# Designing a minibinder for large ribosomal subunit protein bL28

Target sequence: MSRRCELTGIGPMVGHNVSHSNIKTKRRFLPALSPATLQSESLGQSFKLRISNAALRTLDFKGGLDTFLLGAKDEQLSPRALKIKAQVKAKAKAAAQAA

Starting binder: SEEEFEAEMEREIEALAEFIKELKDKGILTKEQIRAILENDIEKADEIIKSDPELSEKLGDAYTFNVLTAAIVFKELKEQNPEEFEEILEELEQ

This is the structural model for those sequences.
């Protein structure tokens, strides 16, 4: 099971702990990673990624998968997201050349 | 399992909190901005960022995405466990 968001890579940090690690939380109301189907309008296809419901809501708020991938730095993307970004970039480049 | 699910949830909160702390340490976010963003819904958090062109430029799309995601998660945390929310926020502000 991936411990990181398959879009942005947010997940447990190696190294310094966040201080709240000693606090018992109300775990049952917190977002969880779950399979989500993300649509790429430019590619005309869908990708199933493990992301939190919060990240999915953020993605929808910001205008979808393509817009996010094109604006994001490669260093900030998960390996799966990087592969999708490469396809989106190639599609955008082909479209620009055809115009 | 429920224990595995809960452990993943706690890791997400910790990861987002550490990300926000890094932004504060770099001088990208002030403690006042962190509190305003994390106490509110995603629409208000986005408005705070968009109304500040210097902040928007410093964050860019990917950091903004992570900050808005934190706003969703921490607002729910505040509603469900305000004591833990406040403890985390105080640590982010130091």
């Amino acid at each position: 099971m991936s411990r990181r968001c398959e879009l942005t890579g947010i997940g447990p940090m190696v190294g310094h702990n966040v201080s709240h690690s000693n606090i018992k939380t109300k775990r049952r109301f917190l977002p969880a990673l779950s399979p989500a189907t993300l649509q790429s309008e430019s590619l005309g296809q869908s990708f199933k990624l493990r992301i939190s419901n919060a990240a999915l809501r953020t993605l929808d708020f910001k205008g979808g998968l393509d817009t996010f991938l094109l604006g994001a730095k490669d260093e900030q993307l998960s390996p799966r997201a990087l592969k999708i970004k490469a396809q989106v970039k190639a599609k955008a480049k082909a479209a620009a050349q055809a115009a | 399992s429920e224990e595995e699910f809960e452990a993943e949830m706690e890791r997400e909160i910790e990861a987002l909190a550490e990300f926000i702390k890094e932004l504060k340490d770099k001088g990208i976010l002030t403690k006042e901005q962190i509190r305003a963003i994390l106490e509110n819904d995603i629409e208000k958090a986005d408005e705070i960022i968009k109304s500040d062109p210097e902040l928007s430029e410093k964050l860019g799309d990917a950091y903004t995405f992570n900050v808005l995601t934190a706003a969703i998660v921490f607002k729910e945390l505040k509603e469900q466990n305000p004591e833990e929310f406040e403890e985390i926020l105080e640590e982010l502000e130091q």

All structures and binding effects described here are predicted by a model, not measured in a laboratory.

## Helix 5 and its neighbours

Problem 1. What does A62S/I72M do to the starting binder?

Solution. It ranks worse, so the start remains the incumbent, the design on which each step builds. In binder helix 5, Ala62 lies against target Gln76, and Ile72 against target Ala54 and Arg57. The variant cannot be placed reliably, leaving the cause unclear.

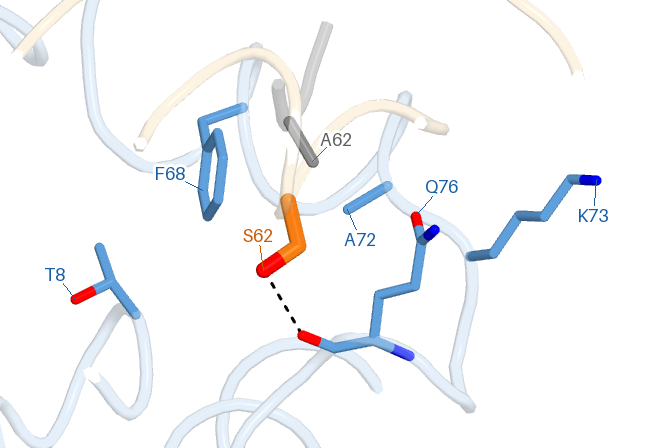
A62S near target Phe68 and Gln76, with the old side chain gray, the new one orange and target residues blue. Only one of the repeated predictions is pictured each time, with dashes for its possible hydrogen bonds; a bond that most other predictions lack is treated as absent in the text.

Problem 2. How does E8D/E43G fare?

Solution. The ranking holds about level, and neither mutation is kept. Binder position 8 trades glancing contact with target Leu33 and Arg50 for contact with Arg3, while Gly43 nearly loses target Phe61. These changes may be minor or may cancel.

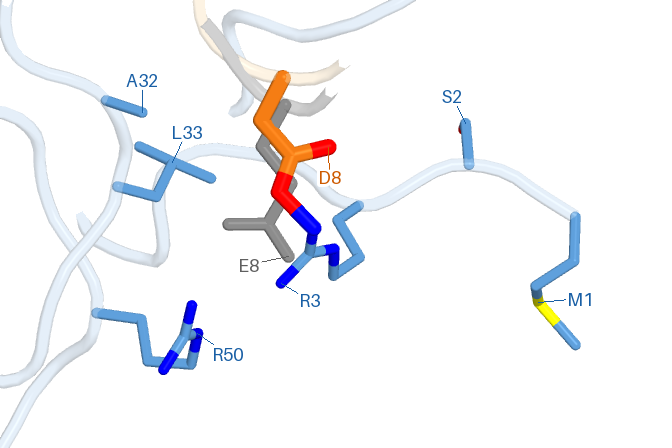
E8D with target Arg3, Leu33 and Arg50.

Problem 3. What follows from D61N/F65L in helix 5?

Solution. The pair is predicted to stabilize the complex and is carried forward. Binder Asp61 simply rested against target Gly71; Asn61 hydrogen-bonds to the target backbone at Thr67 and Phe68, contacts Phe68, Gly71 and Ala72, and bonds backbone to backbone with Gly71. Unlike aspartate, asparagine can donate side-chain hydrogen bonds, which plausibly suits backbone carbonyls.

The smaller binder Leu65 retains target Thr58, Leu59 and Phe68 but gives up Leu7, Thr8 and Ala55. Neither mutation is tested alone, so the credit belongs to the pair.

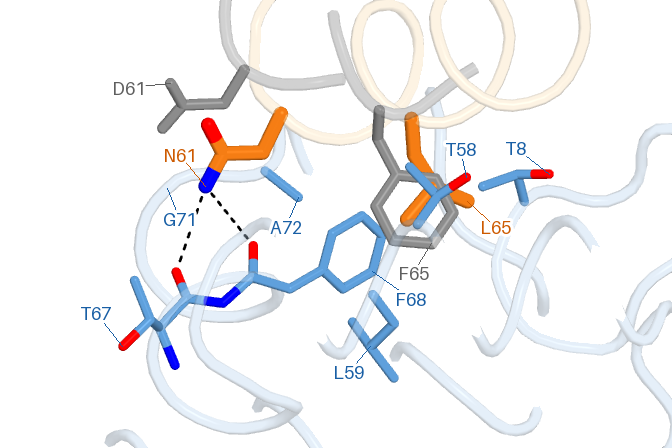
D61N/F65L among target Thr58, Leu59, Thr67, Phe68 and Gly71.

Problem 4. How does E10Y/D46T compare with the incumbent?

Solution. It ranks far worse and is dropped. Binder Glu10 has no lasting target partner, whereas Asp46 in helix 3 lies against target Phe61 and forms a salt bridge with Lys62. Neutral threonine cannot preserve that charge pair, a possible cause, but the variant's placement is uncertain and Tyr10 may contribute.

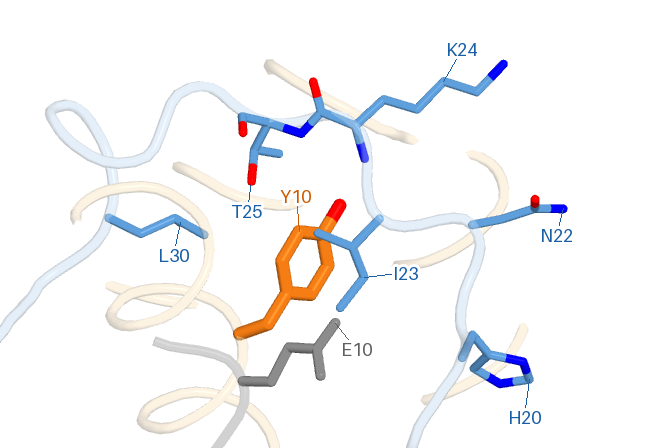
E10Y, with the variant overlaid on the earlier pose, near target His20, Ile23 and Leu30.

Problem 5. What is the effect of K58Q/L77M?

Solution. Computed binding is essentially unchanged, and the incumbent stays. Binder position 58 hydrogen-bonds to target Lys73 through its backbone, which glutamine also offers. Neither leucine nor methionine at binder position 77 engages the target consistently.

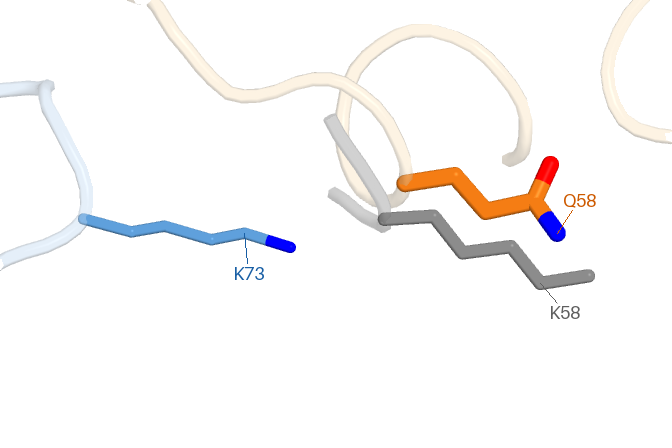
K58Q beside target Lys73.

Problem 6. What happens with N61A/L68A?

Solution. Computed binding goes down sharply, and the pair is discarded. Binder Ala61 still touches target Gly71 and Ala72 but lacks the hydrogen bonds of Asn61. Binder Leu68 rested against target Thr58 and Lys62, while Ala68 only grazes Thr58. Either loss could be responsible, and new contacts elsewhere evidently fail to compensate.

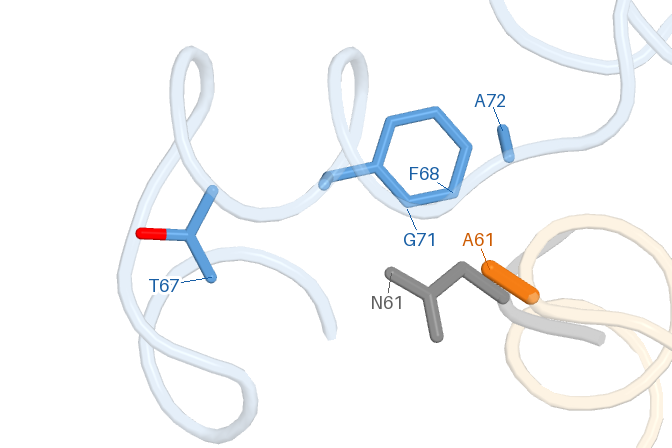
N61A with target Thr67, Phe68, Gly71 and Ala72.

Problem 7. Where does A62L rank?

Solution. It ranks lower, so alanine stays. Binder Leu62 keeps target Phe68 and Gln76 and also reaches Thr8, but binder Asn66 loses its hydrogen bond to that threonine. The extra bulk may disturb a neighbouring polar interaction worth more than the added contact.

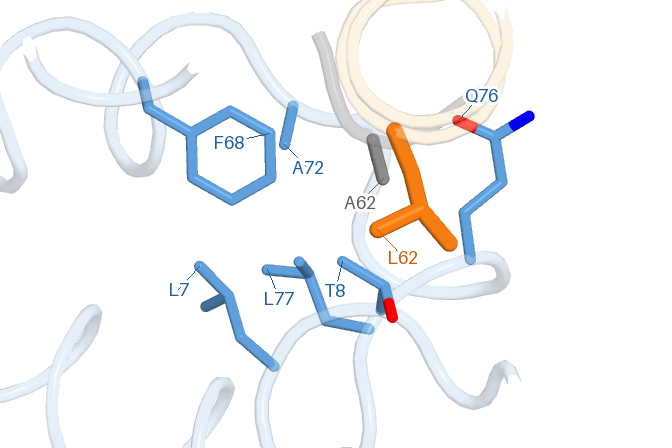
A62L among target Thr8, Phe68 and Gln76.

## Helix 1 and the periphery

Problem 8. Does E14D alter the prediction?

Solution. It ranks about the same and is not adopted. Binder Glu14 has no persistent partner in the incumbent, and Asp14, with the same charge, merely brushes target His20.

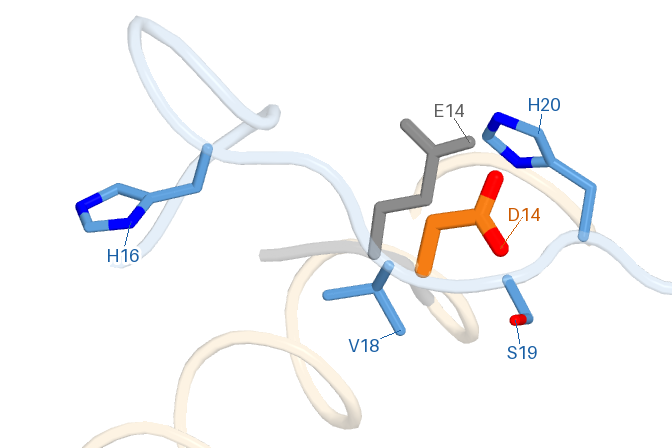
E14D near target Val18, Ser19 and His20.

Problem 9. What comes of E2D/Q80K?

Solution. Predicted binding holds steady, leaving the incumbent in place. Neither binder position maintains target contact before or after. Binder Leu65 picks up target Thr8, without evident benefit.

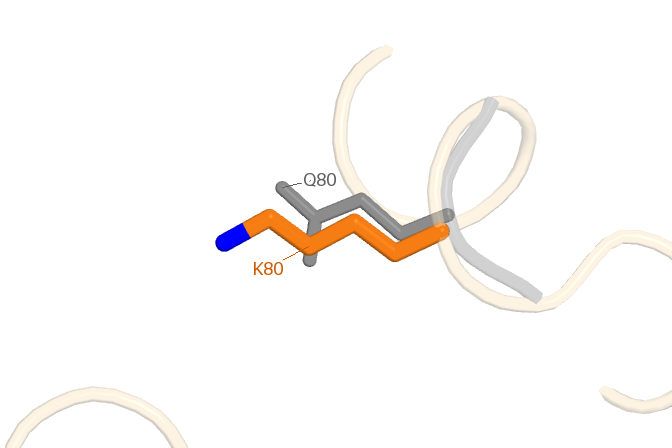
Q80K, with the old binder overlaid on the new pose and no target residue near enough to draw.

Problem 10. How does the complex respond to A15I?

Solution. The variant is predicted to bind more tightly and becomes the incumbent. In binder helix 1, Ala15 scarcely reached target Ile10 and Pro12; Ile15 settles against the target loop at Ile10, Gly11 and Pro12. The larger hydrophobic side chain probably fills space over this nonpolar patch. Here the gain traces to a single mutation.

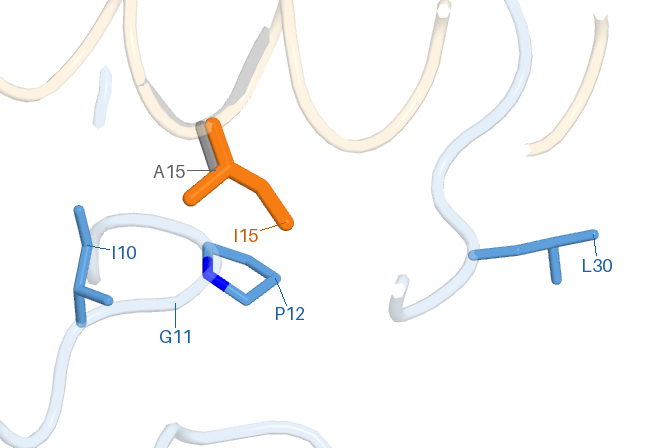
A15I, with the old binder overlaid on the new pose, beside target Ile10, Gly11 and Pro12.

Problem 11. What does Q94T do at the binder's C terminus?

Solution. The ranking hardly moves, and glutamine is retained. Neither residue holds on to the target, so there is presumably little to gain or lose.

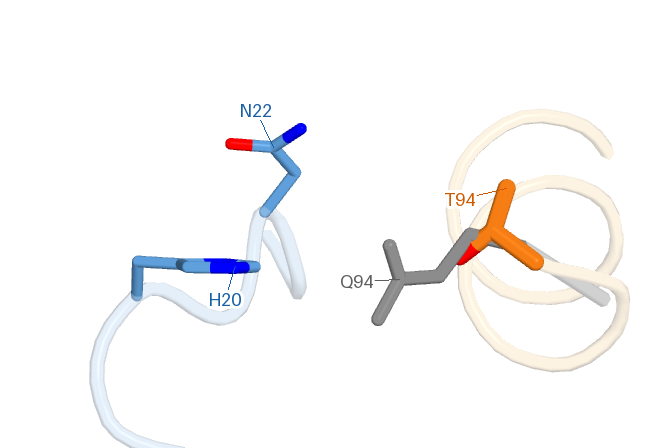
Q94T with target His20 and Asn22.

Problem 12. How does V73M perform?

Solution. It ranks alongside the incumbent and is set aside. In binder helix 5, Met73 makes fuller contact with target Ala54 than valine did, while binder Arg11 loses target Phe29. Closer local contact need not improve the whole complex.

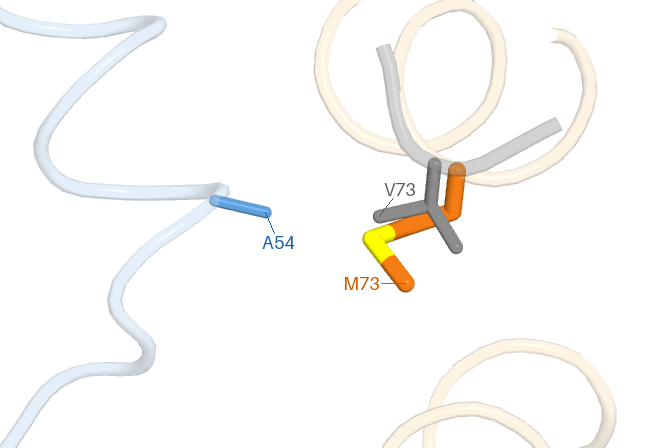
V73M next to target Ala54.

## The length of helix 1 and helices 4 to 6

Problem 13. What results from E8A/K58R?

Solution. Computed binding goes up, and both mutations join the incumbent. Binder Ala8 sits against target Ala32, which Glu8 only skimmed, and Arg58 preserves the backbone hydrogen bond to target Lys73. Binder Glu4 gains target Phe29 as binder Arg11 loses it, and binder Glu18 gains target Val18. A small nonpolar residue may suit Ala32, but this step does not separate the two mutations.

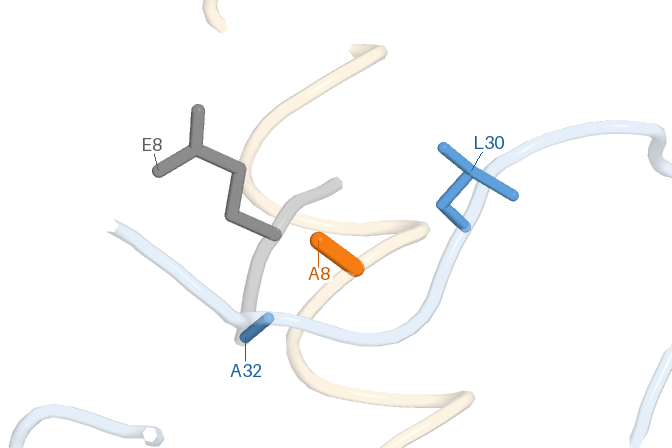
E8A beside target Leu30 and Ala32.

Problem 14. What is predicted for A7I/E18Y?

Solution. Modelled binding is about the same, so neither is kept. Binder Tyr18 extends beyond target Val18 to Met13, His16 and Asn17, hydrogen-bonding to the last. Meanwhile, binder Ile7 loses target Phe29 and only brushes Arg3, and binder Glu4, Ala8 and Arg11 shed contacts. Gains at one end of helix 1 may offset losses at the other.

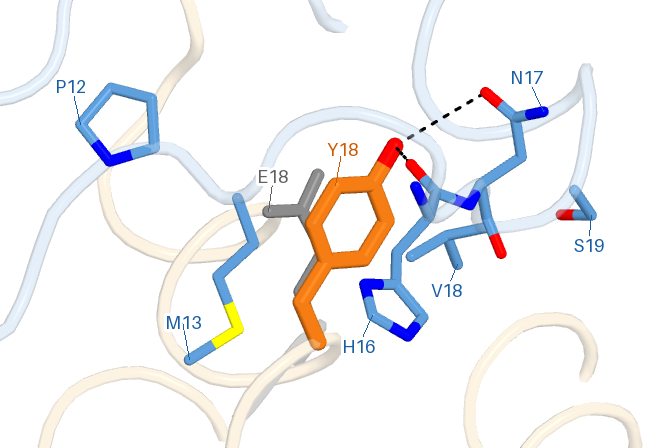
E18Y with target Met13, His16, Asn17 and Val18.

Problem 15. How does E18S/L68S turn out?

Solution. It is predicted to destabilize the complex greatly and is rejected. Binder Ser18 exchanges contact with target Val18 for a hydrogen bond to the His16 backbone, and other helix 1 contacts shift. The small, polar binder Ser68 hardly reaches target Thr58 and Lys62. As in step 6, shortening Leu68 accompanies a large fall, suggesting that its bulk matters, although neither step isolates it.

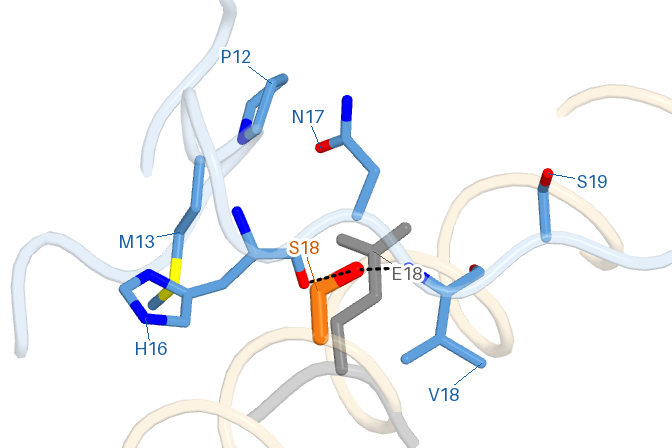
E18S near target His16 and Val18.

Problem 16. What does K75A change?

Solution. The rank is much the same, and lysine stays. This binder helix 5 position has no regular target partner in either form. Binder Glu4 loses target Phe29 and binder Ile15 loses target Pro31, apparently at little cost.

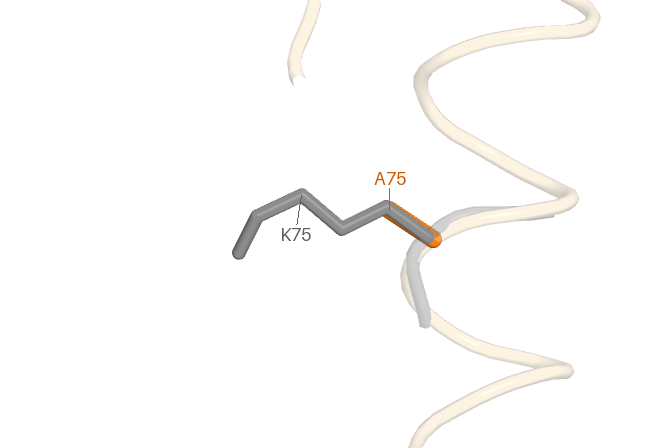
K75A, with no target residue close enough to show.

Problem 17. Where does R11E/E87I stand?

Solution. It ranks roughly even with the incumbent and is not taken up. Binder Arg11 lay against target Pro12 and Pro31, whereas Glu11 makes only faint contacts; binder Ile87 loses target Asn22. The contacts do not explain why these losses are tolerated.

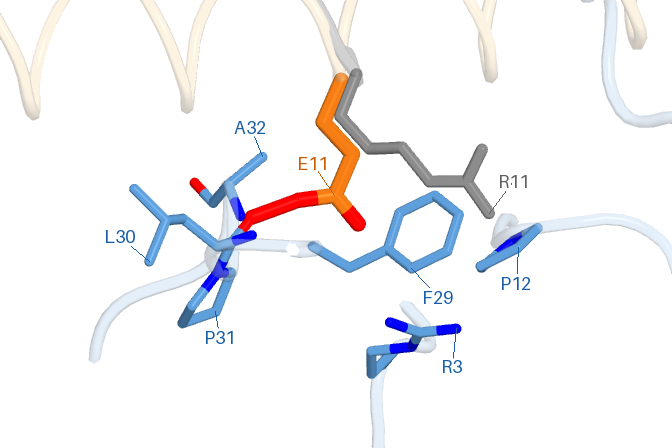
R11E among target Pro12, Phe29 and Pro31.

## The whole interface

The best design carries E8A/A15I/K58R/D61N/F65L and ranks far better than the start, with a confidently predicted interface.

Final binder: SEEEFEAAMEREIEILAEFIKELKDKGILTKEQIRAILENDIEKADEIIKSDPELSERLGNAYTLNVLTAAIVFKELKEQNPEEFEEILEELEQ

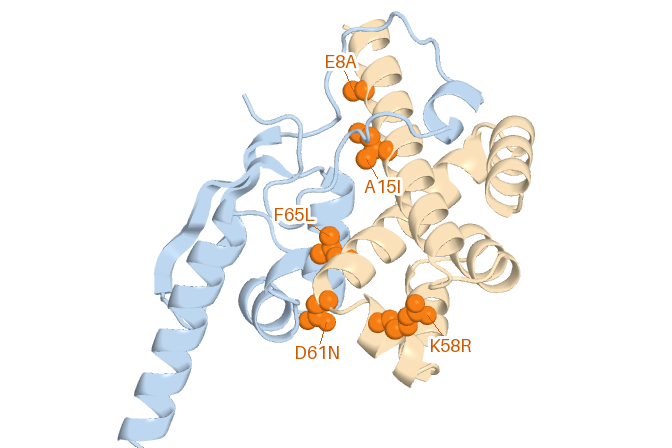
The final complex, with the target pale blue, the binder pale orange and side chains that differ from the start as orange spheres.

In binder helix 1, the predictions favor a substantial hydrophobic residue at position 15, against target Ile10 to Pro12. In helix 5, they favor a hydrogen-bond donor, Asn61, facing the target backbone at Thr67 and Phe68, with leucines at 65 and 68 around target Thr58 and a small alanine at 62. Acidic binder Asp46 opposite target Lys62 appears worth preserving, as does the binder's Ala8 and Arg58 combination. Of these preferences, only those at 15 and 62 rest on single mutations.

The predictions argue against leucine at binder position 62 and, from paired mutations, against shrinking Leu68, stripping the amide from Asn61 or neutralizing Asp46. They offer little reward for changing positions that stay out of contact with the target.